Client: The target is dihydrofolate reductase: MAHVIGDRVRTLVDAPAGWPGAASFPAGTEGTVSGLPVKPSTDYGVVLDGDPDQLPASYEPDEITAAD

The starting antibody Fv, with each chain numbered sequentially, is: VH: QVQLVQSGAEVKKPGASVKVSCKASGYQFAAYTLNWMRQAPGQGLEWMGWILPFKPIPKYADKFQGRVTFTLDTSISTAYMELSRLRSDDTAVYYCARIKWTRLAADYWGQGTLVTVSS VL: DVVMTQSPLSLPVTLGQPASISCRSSQSLLDSDGYTFLHWYLQKPGQSPQLLIYKVSNRFSGVPDRFSGSGSGTDFTLKISRVEAEDVGVYYCMQYSDGTYTFGQGTKLEIK

Predicted complex (target, then binder):
């Protein structure tokens, strides 16, 4: 599935807290594609809704889907 | 290929500092965290700490607190580890590795940098 | 800090036979959100470590299905169903909890 910057997506995997005190985000969290893959990586950068830092997290194509 | 290419081997005297570089390619550098590890000759792996690229925020293992500094230059997709006041027991191969958030696991590792500390 | 203890430290195996490596943590690795960050790595002779299994039982991309991981709480196991020559090296478990990572001591797998 191809996505472009600005696309709304929904995660298919959990994002655990990456350091003490960070938020965790369950599968099904919506976000916005903020970065496209840099070959040969297939990972997108996604900014998740509710992330107080609004920073990109990496997601493989099969870890996200289009949000309805 | 996703690659982490480290700087070359170093020979240092006790009391000196060393700065190892780790240049990333083939992925979005800012979307991953980096770990630093080391391995003394014939010994096991030892975690030194990590750095979050997006603030940046480092975390150092207690053993290295006060002697190690992690930095980033995102414009050239490069991370740095500097270890000061070197001792002979700091002789080791030093590794960088990236962390994928959904797994909190180091999935791709640099080739290693041998640092030899000898009087 | 969480201490990871591997056994055995040396594992001679006949080609084609199974192998099993144990990793025990000094405290439960089950976090408050229900996650367990216990990973397995192989370091082949002269090479950097490579990821085999993440989060207890998930095979990393490209890892043969003869490798499997299991366990919970404080006790974890890596199994190789049929050892091949390319499996020679040192196996490490690694854990993440509360902002820190720790490794087991390593298990050296050799063909006898």
């Amino acid at each position: 599935m191809a996505h472009v910057i600005g696309d709304r997506v929904r995660t298919l995997v959990d994002a655990p807290a990456g350091w003490p005190g960070a938020a965790s985000f369950p599968a099904g969290t919506e976000g916005t594609v903020s970065g496209l893959p840099v070959k040969p990586s297939t990972d997108y950068g996604v900014v998740l809704d509710g992330d107080p830092d609004q920073l990109p997290a990496s997601y493989e194509p099969d870890e996200i889907t289009a949000a309805d | 290929q996703v690659q982490l290419v480290q700087s070359g081997a170093e020979v240092k005297k006790p009391g000196a500092s060393v700065k190892v570089s780790c240049k990333a390619s083939g992925y979005q550098f800012a979307a991953y965290t980096l770990n630093w590890m080391r391995q003394a000759p014939g010994q096991g792996l030892e975690w030194m700490g990590w750095i979050l690229p997006f603030k940046p925020i480092p975390k150092y293992a207690d053993k290295f607190q006060g002697r190690v500094t992690f930095t980033l230059d995102t414009s050239i997709s490069t991370a740095y580890m500097e270890l000061s006041r070197l001792r002979s027991d700091d002789t080791a191969v030093y590794y960088c590795a990236r962390i994928k958030w959904t797994r909190l696991a180091a999935d791709y590792w640099g080739q290693g940098t041998l640092v030899t500390v000898s009087s | 800090d969480v201490v990871m203890t591997q056994s055995p430290l040396s594992l001679p195996v006949t080609l084609g036979q199974p192998a099993s490596i144990s990793c025990r943590s000094s405290q439960s690795l089950l976090d408050s959100d229900g996650y367990t960050f216990l990973h397995w790595y192989l370091q082949k002779p002269g090479q950097s470590p490579q990821l085999l299994i993440y989060k207890v039982s998930n095979r990393f991309s490209g890892v043969p299905d003869r490798f499997s991981g299991s366990g919970s709480g404080t006790d974890f196991t890596l199994k190789i169903s049929r050892v091949e020559a390319e499996d020679v090296g040192v196996y490490y478990c690694m854990q993440y909890s509360d902002g820190t990572y720790t490794f087991g001591q390593g298990t050296k797998l050799e063909i006898k």

Consultant: All structures and binding effects here are computational predictions, not experimental measurements.

Client: How does a candidate with VH Phe54Tyr and Arg103Asn plus VL Tyr35Phe and Tyr96Arg fare?

Consultant: Predicted affinity falls, so the starting design remains the parent. VH Asn103 lacks the charge that paired arginine with target Glu60 and Glu63, and VL Phe35 lacks the hydroxyl that bonded to target Asp14. These losses may outweigh VL Arg96's added bond to the target Ala17 backbone. VH Tyr54 trades target Trp19 for Pro56.

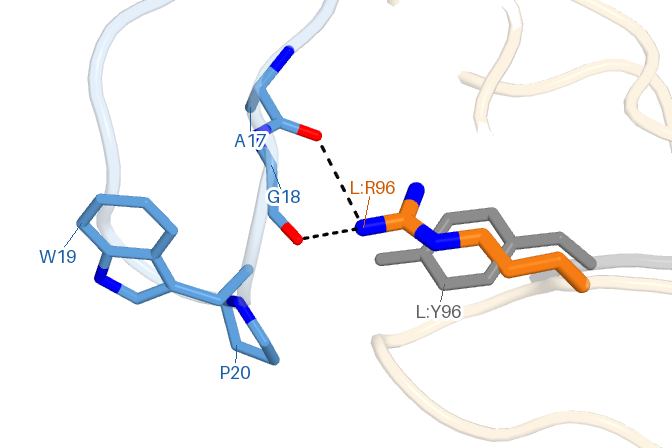
VL Tyr96Arg near target Ala17 and Gly18, with the old side chain gray, the new one orange and the target blue. Only one of the repeated predictions is pictured each time, with dashes for its possible hydrogen bonds; the text counts only contacts that most of the models share.

Client: What about VL Tyr96Ile with Asp98Gly?

Consultant: Predicted affinity is about level, and the parent stays. VL Ile96 gives up the hydrogen bond to the target Gly18 backbone, while VL position 98 only grazes target Pro20 either way. That bond seems dispensable here.

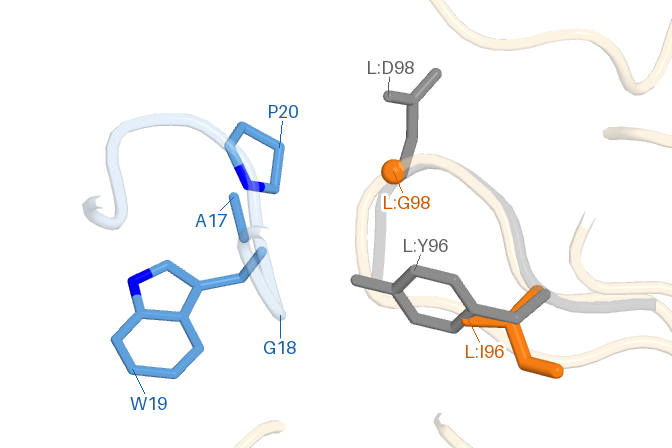
VL Tyr96Ile and Asp98Gly near target Gly18 and Pro20.

Client: And VH Leu104Asn alone?

Consultant: Predicted affinity decreases. Leucine rests against target Pro16 and Gly18, whereas asparagine bonds to the Ala17 backbone. The polar contact apparently cannot replace nonpolar packing on this loop.

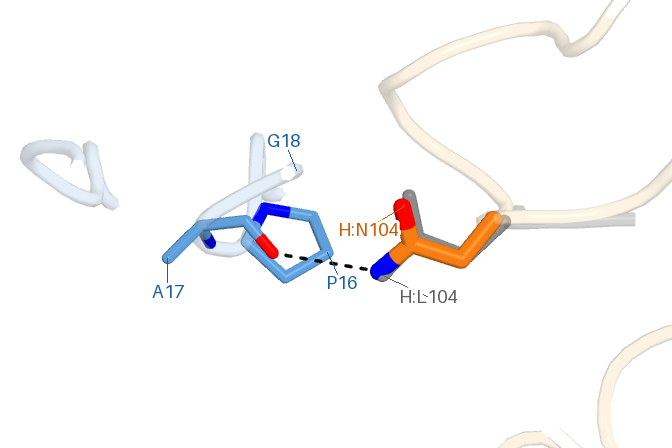
VH Leu104Asn beside target Pro16, Ala17 and Gly18.

Client: What happens with VH Tyr27Gln, Trp50Val, Lys55Asn and Lys100Asn together?

Consultant: The candidate is comparable by the score and is not kept. VH Val50 no longer reaches target Trp19, and VH Asn100 loses the salt bridges to target Asp43 and Glu63. VH Gln27 and Asn55 make no lasting contact. New contacts from VH Val2 to target Val38 and Lys39 may compensate.

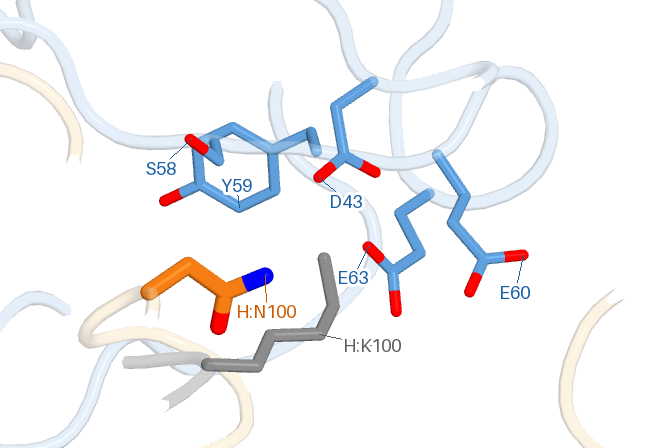
VH Lys100Asn near target Asp43, Ser58 and Glu63.

Client: How does VH Tyr32Gln compare?

Consultant: Predicted affinity rises, and this becomes the parent. Glutamine still lies against target Ser58 and hydrogen-bonds to it instead of Asp43. Target Asp43 gains a salt bridge with VH Arg98, and VH Trp101 reaches target Ala15, so the benefit may come partly from neighbours rearranging.

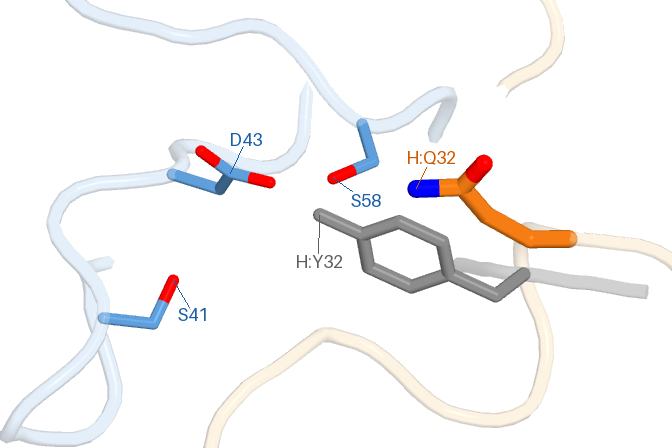
VH Tyr32Gln near target Asp43 and Ser58.

Client: What do VL Phe37Pro and Gly99Phe do?

Consultant: The pair is inferior by the score. VL Phe99 covers target Gly18, Trp19 and Pro20, but VL Pro37 loses the aromatic contact with target Pro16, and VL Tyr35 loses its bond to target Asp14. Either substitution could be responsible.

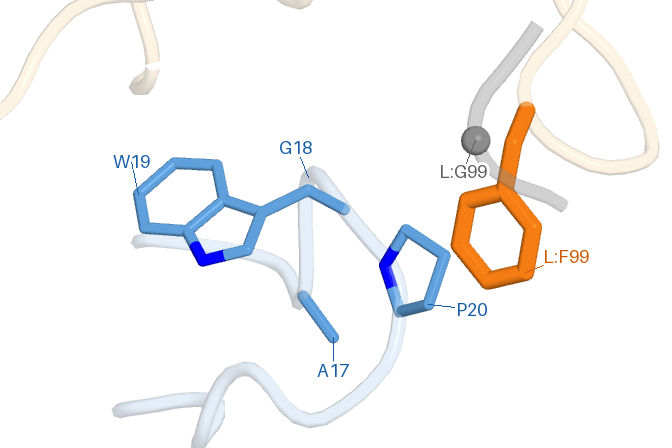
VL Gly99Phe beside target Gly18, Trp19 and Pro20.

Client: And VH Gly26Trp with Ile57Pro?

Consultant: Predicted affinity increases, and both carry forward. Their own contacts do not explain it: VH Trp26 merely brushes target Ser41, where glycine made a backbone hydrogen bond, and VH position 57 stays off the target. The loops may settle differently, since VH Ala31 gains a backbone bond to target Pro56, VH Lys55 meets target Asp53, and VH Lys100 pairs with target Glu60.

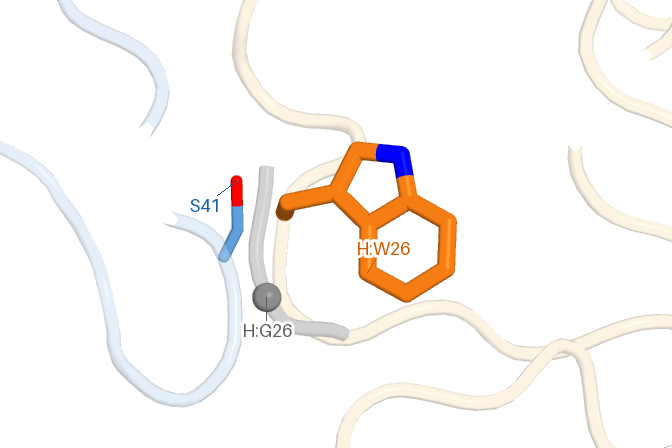
VH Gly26Trp near target Ser41, with the old binder laid onto the new pose.

Client: What about VH Ala31Thr, Gln32Tyr, Leu52Ile and Phe54His?

Consultant: This candidate is superior by the score and becomes the parent. In CDR-H1, VH Thr31 lies along target Pro56, Ala57 and Ser58, moving its backbone bond from Pro56 to Ser58. VH Tyr32 bonds to target Asp43 and Ser58, whereas the parent's glutamine only skims Ser58. VH Ile52 keeps the contact with target Trp19, and VH His54 hardly engages. Tyrosine may suit position 32 in this new setting, but no single substitution can take the credit.

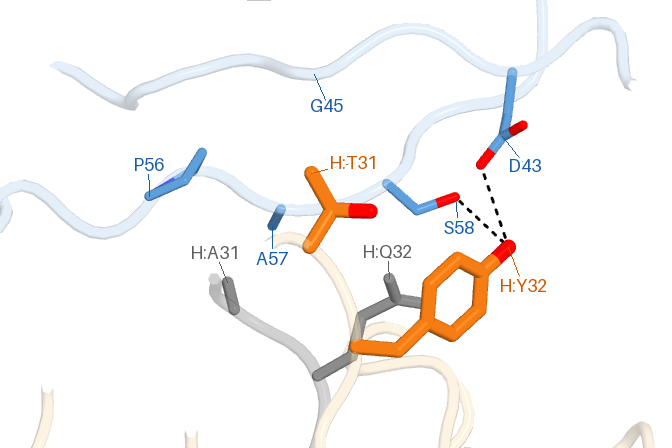
VH Ala31Thr and Gln32Tyr near target Asp43, Pro56 and Ser58, with the old binder laid onto the new pose.

Client: How do VH Lys55Arg and VL Asp33Asn fare?

Consultant: Together they make predicted affinity fall. VH Arg55 keeps the salt bridge to target Asp53 but loses lysine's packing against target Trp19 and Leu55, suggesting that charge is only part of the job. VL position 33 stays at the fringe of target Ser24, though its effect cannot be separated.

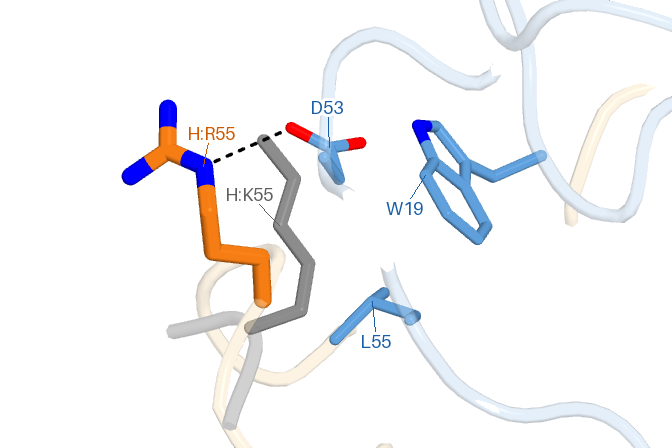
VH Lys55Arg near target Trp19, Asp53 and Leu55.

Client: And VH Tyr32Asn with Lys55Ile?

Consultant: Predicted affinity decreases. VH Ile55 retains the nonpolar contacts with target Trp19 and Leu55 but cannot pair with Asp53. The shorter VH Asn32 bonds to target Ser58 but not Asp43. Releasing these acidic residues plausibly explains the cost.

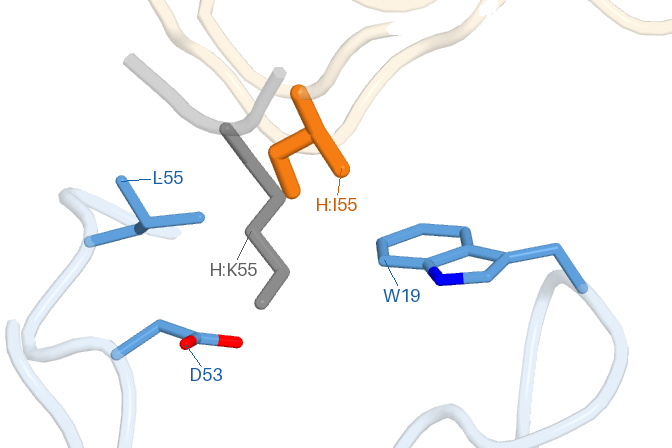
VH Lys55Ile near target Trp19, Asp53 and Leu55.

Client: What comes of VH Gln28Met, Thr31Tyr, Lys55Arg and Trp101Tyr?

Consultant: By the score, it is inferior. VH Met28 and Tyr31 spread over more surface, but methionine loses glutamine's bonds to the backbone of target Leu36 and Asp43. VH Arg55 again leaves target Trp19 and Leu55. VH Tyr101 touches target Leu55 and Ala57, giving up tryptophan's contacts with Ala15, Pro16, Phe25 and Leu48. The smaller ring may fill that nonpolar patch poorly.

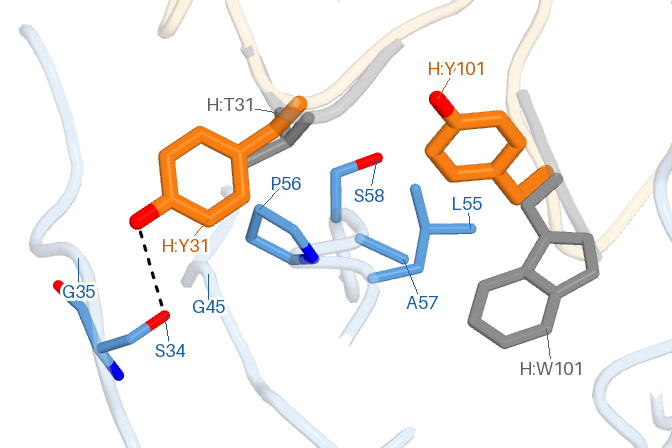
VH Thr31Tyr and Trp101Tyr near target Ser34, Leu55 and Ala57.

Client: What does VH Leu104Asn do in this parent?

Consultant: Predicted affinity falls here too. Packing against target Pro16 again gives way to a bond with the Ala17 backbone, which strengthens the inference that this CDR-H3 position prefers a nonpolar side chain.

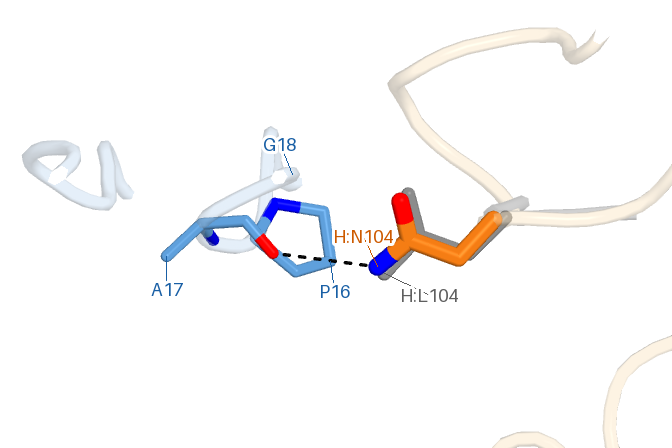
VH Leu104Asn beside target Pro16 and Ala17.

Client: And VH Pro53Ile?

Consultant: Predicted affinity is essentially unchanged, and proline stays. It only grazes target Leu55, and isoleucine makes no stable contact, so this position seems to contribute little directly.

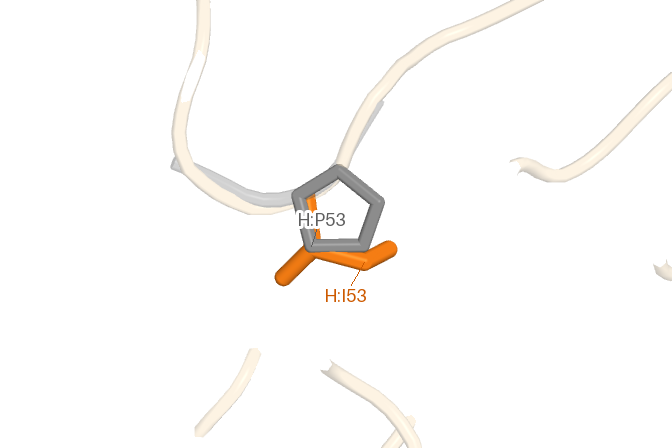
VH Pro53Ile, with no target residue close enough to draw.

Client: How about VH Tyr27Thr, Ala30Leu and Leu104Phe with VL Asp98Ile?

Consultant: Predicted affinity falls sharply. VH Leu30 gains target Ser58, and VH Phe104 covers target Pro16 and Gly18, while VH Thr27 and VL Ile98 remain peripheral. However, the backbone bonds from VH Trp26 and Thr31 to target Ser41 and Ser58 disappear, suggesting a displaced CDR-H1.

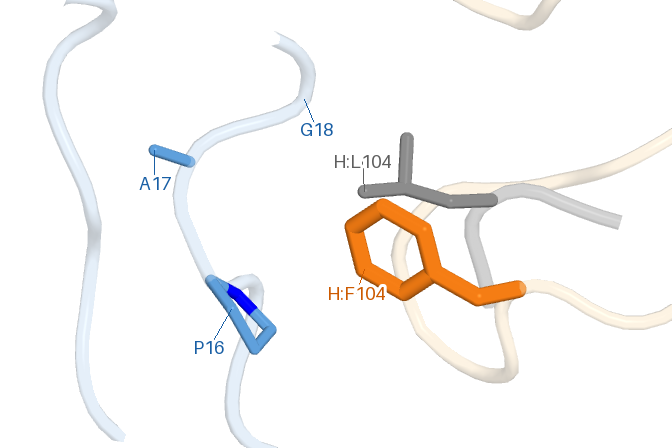
VH Leu104Phe beside target Pro16 and Gly18.

Client: What about VH Tyr27Lys, Thr31Ser, Tyr32Trp and Trp101Tyr?

Consultant: That candidate is far inferior by the score. VH Lys27 is off the target, VH Ser31 packs less widely than threonine, and VH Trp32 loses the bonds to target Asp43 and Ser58. VH Tyr101 leaves the target Phe25 and Leu48 patch for Gly18 and Trp19. Both CDR-H1 and CDR-H3 may share the blame.

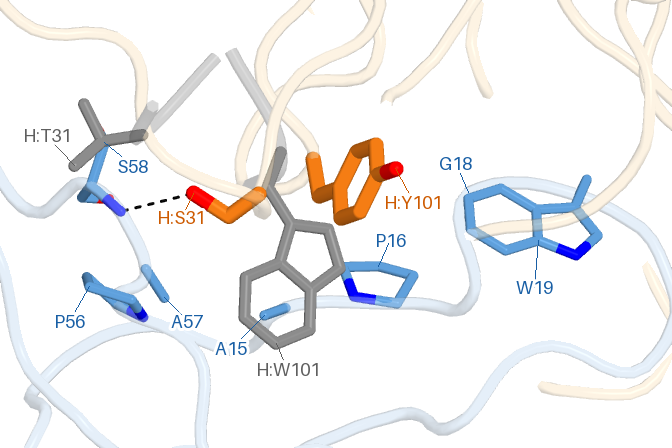
VH Trp101Tyr and Thr31Ser near target Gly18, Trp19, Ala57 and Ser58.

Client: And VL Gly99Ile alone?

Consultant: Predicted affinity decreases. Isoleucine presses against target Trp19 and Pro20, where glycine scarcely reaches Pro20, so the contacts do not explain the loss. Considering the earlier phenylalanine too, CDR-L3 may need glycine's small size or backbone freedom.

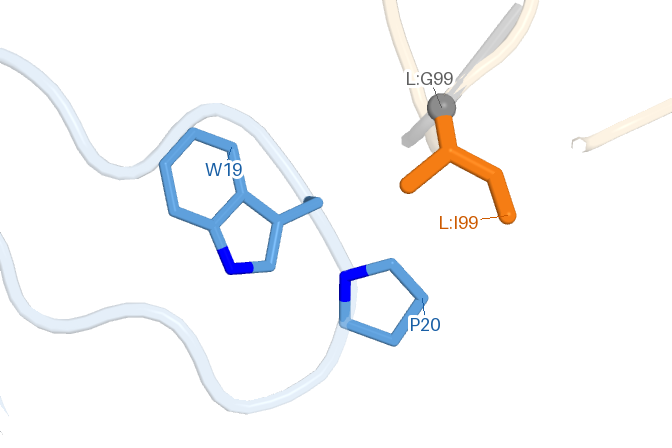
VL Gly99Ile beside target Trp19 and Pro20.

Client: What does VH Tyr27Ser do?

Consultant: Predicted affinity decreases steeply. Neither side chain does more than brush the target near Val38, yet VH Trp26 and Thr31 lose their backbone bonds to target Ser41 and Ser58, and VH Gln28 leaves target Gly35. Tyrosine may brace CDR-H1, consistent with the threonine and lysine candidates. Glutamine is tolerated in an earlier combination, so this role may depend on the surrounding loop.

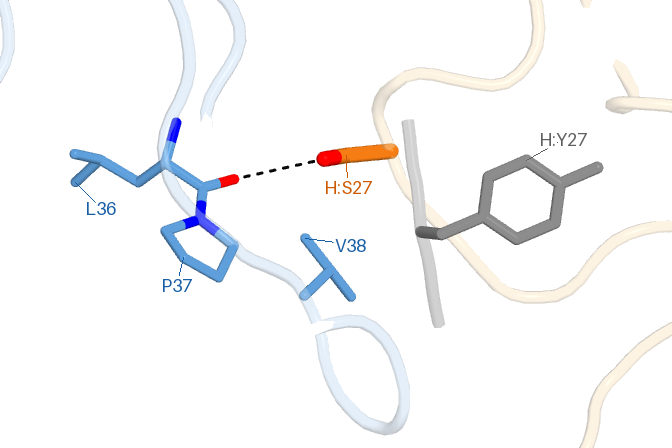
VH Tyr27Ser near target Leu36 and Val38, with the old binder laid onto the new pose.

Client: Which design is best overall?

Consultant: The one carrying VH Gly26Trp, Ala31Thr, Leu52Ile, Phe54His and Ile57Pro, with VH position 32 back at tyrosine. It is far superior to the start by the score, and its interface is modelled with confidence. Its sequence is: VH: QVQLVQSGAEVKKPGASVKVSCKASWYQFATYTLNWMRQAPGQGLEWMGWIIPHKPPPKYADKFQGRVTFTLDTSISTAYMELSRLRSDDTAVYYCARIKWTRLAADYWGQGTLVTVSS VL: DVVMTQSPLSLPVTLGQPASISCRSSQSLLDSDGYTFLHWYLQKPGQSPQLLIYKVSNRFSGVPDRFSGSGSGTDFTLKISRVEAEDVGVYYCMQYSDGTYTFGQGTKLEIK

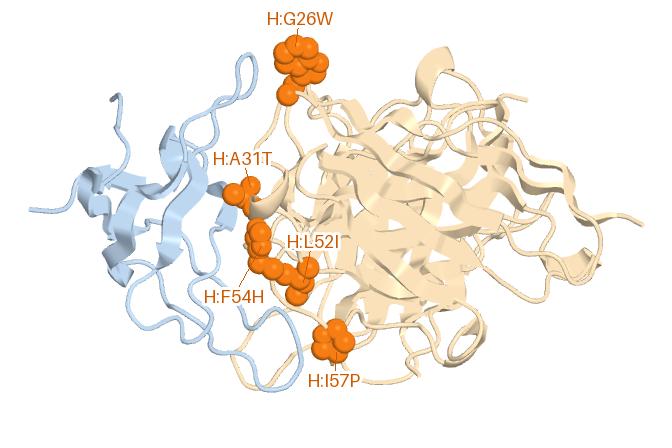
The whole final complex, with the target pale blue, the binder pale orange and side chains that differ from the start as orange spheres.

Client: What does this target want from a binder?

Consultant: The predictions favor a CDR-H1 that hydrogen-bonds around target Ser41, Asp43 and Ser58, using the backbones of VH Trp26 and Thr31 and the polar side chains of VH Gln28 and Tyr32, apparently supported by VH Tyr27. Glutamine also serves at VH position 32 in the starting loop.

They favor nonpolar packing too: a large aromatic VH Trp101 against target Phe25 and Leu48, VH Trp50 and Ile52 against target Trp19, and VH Leu104 with VL Tyr35 and Phe37 around target Pro16. Positive side chains suit the acidic residues, with VH Lys55 at target Asp53 and VH Lys100 and Arg103 at target Glu63, though most of these preferences rest on combined substitutions.

They disfavor shrinking VH Tyr27 in the final loop, putting asparagine at VH position 104, or adding bulk at VL Gly99, even where a new contact appears.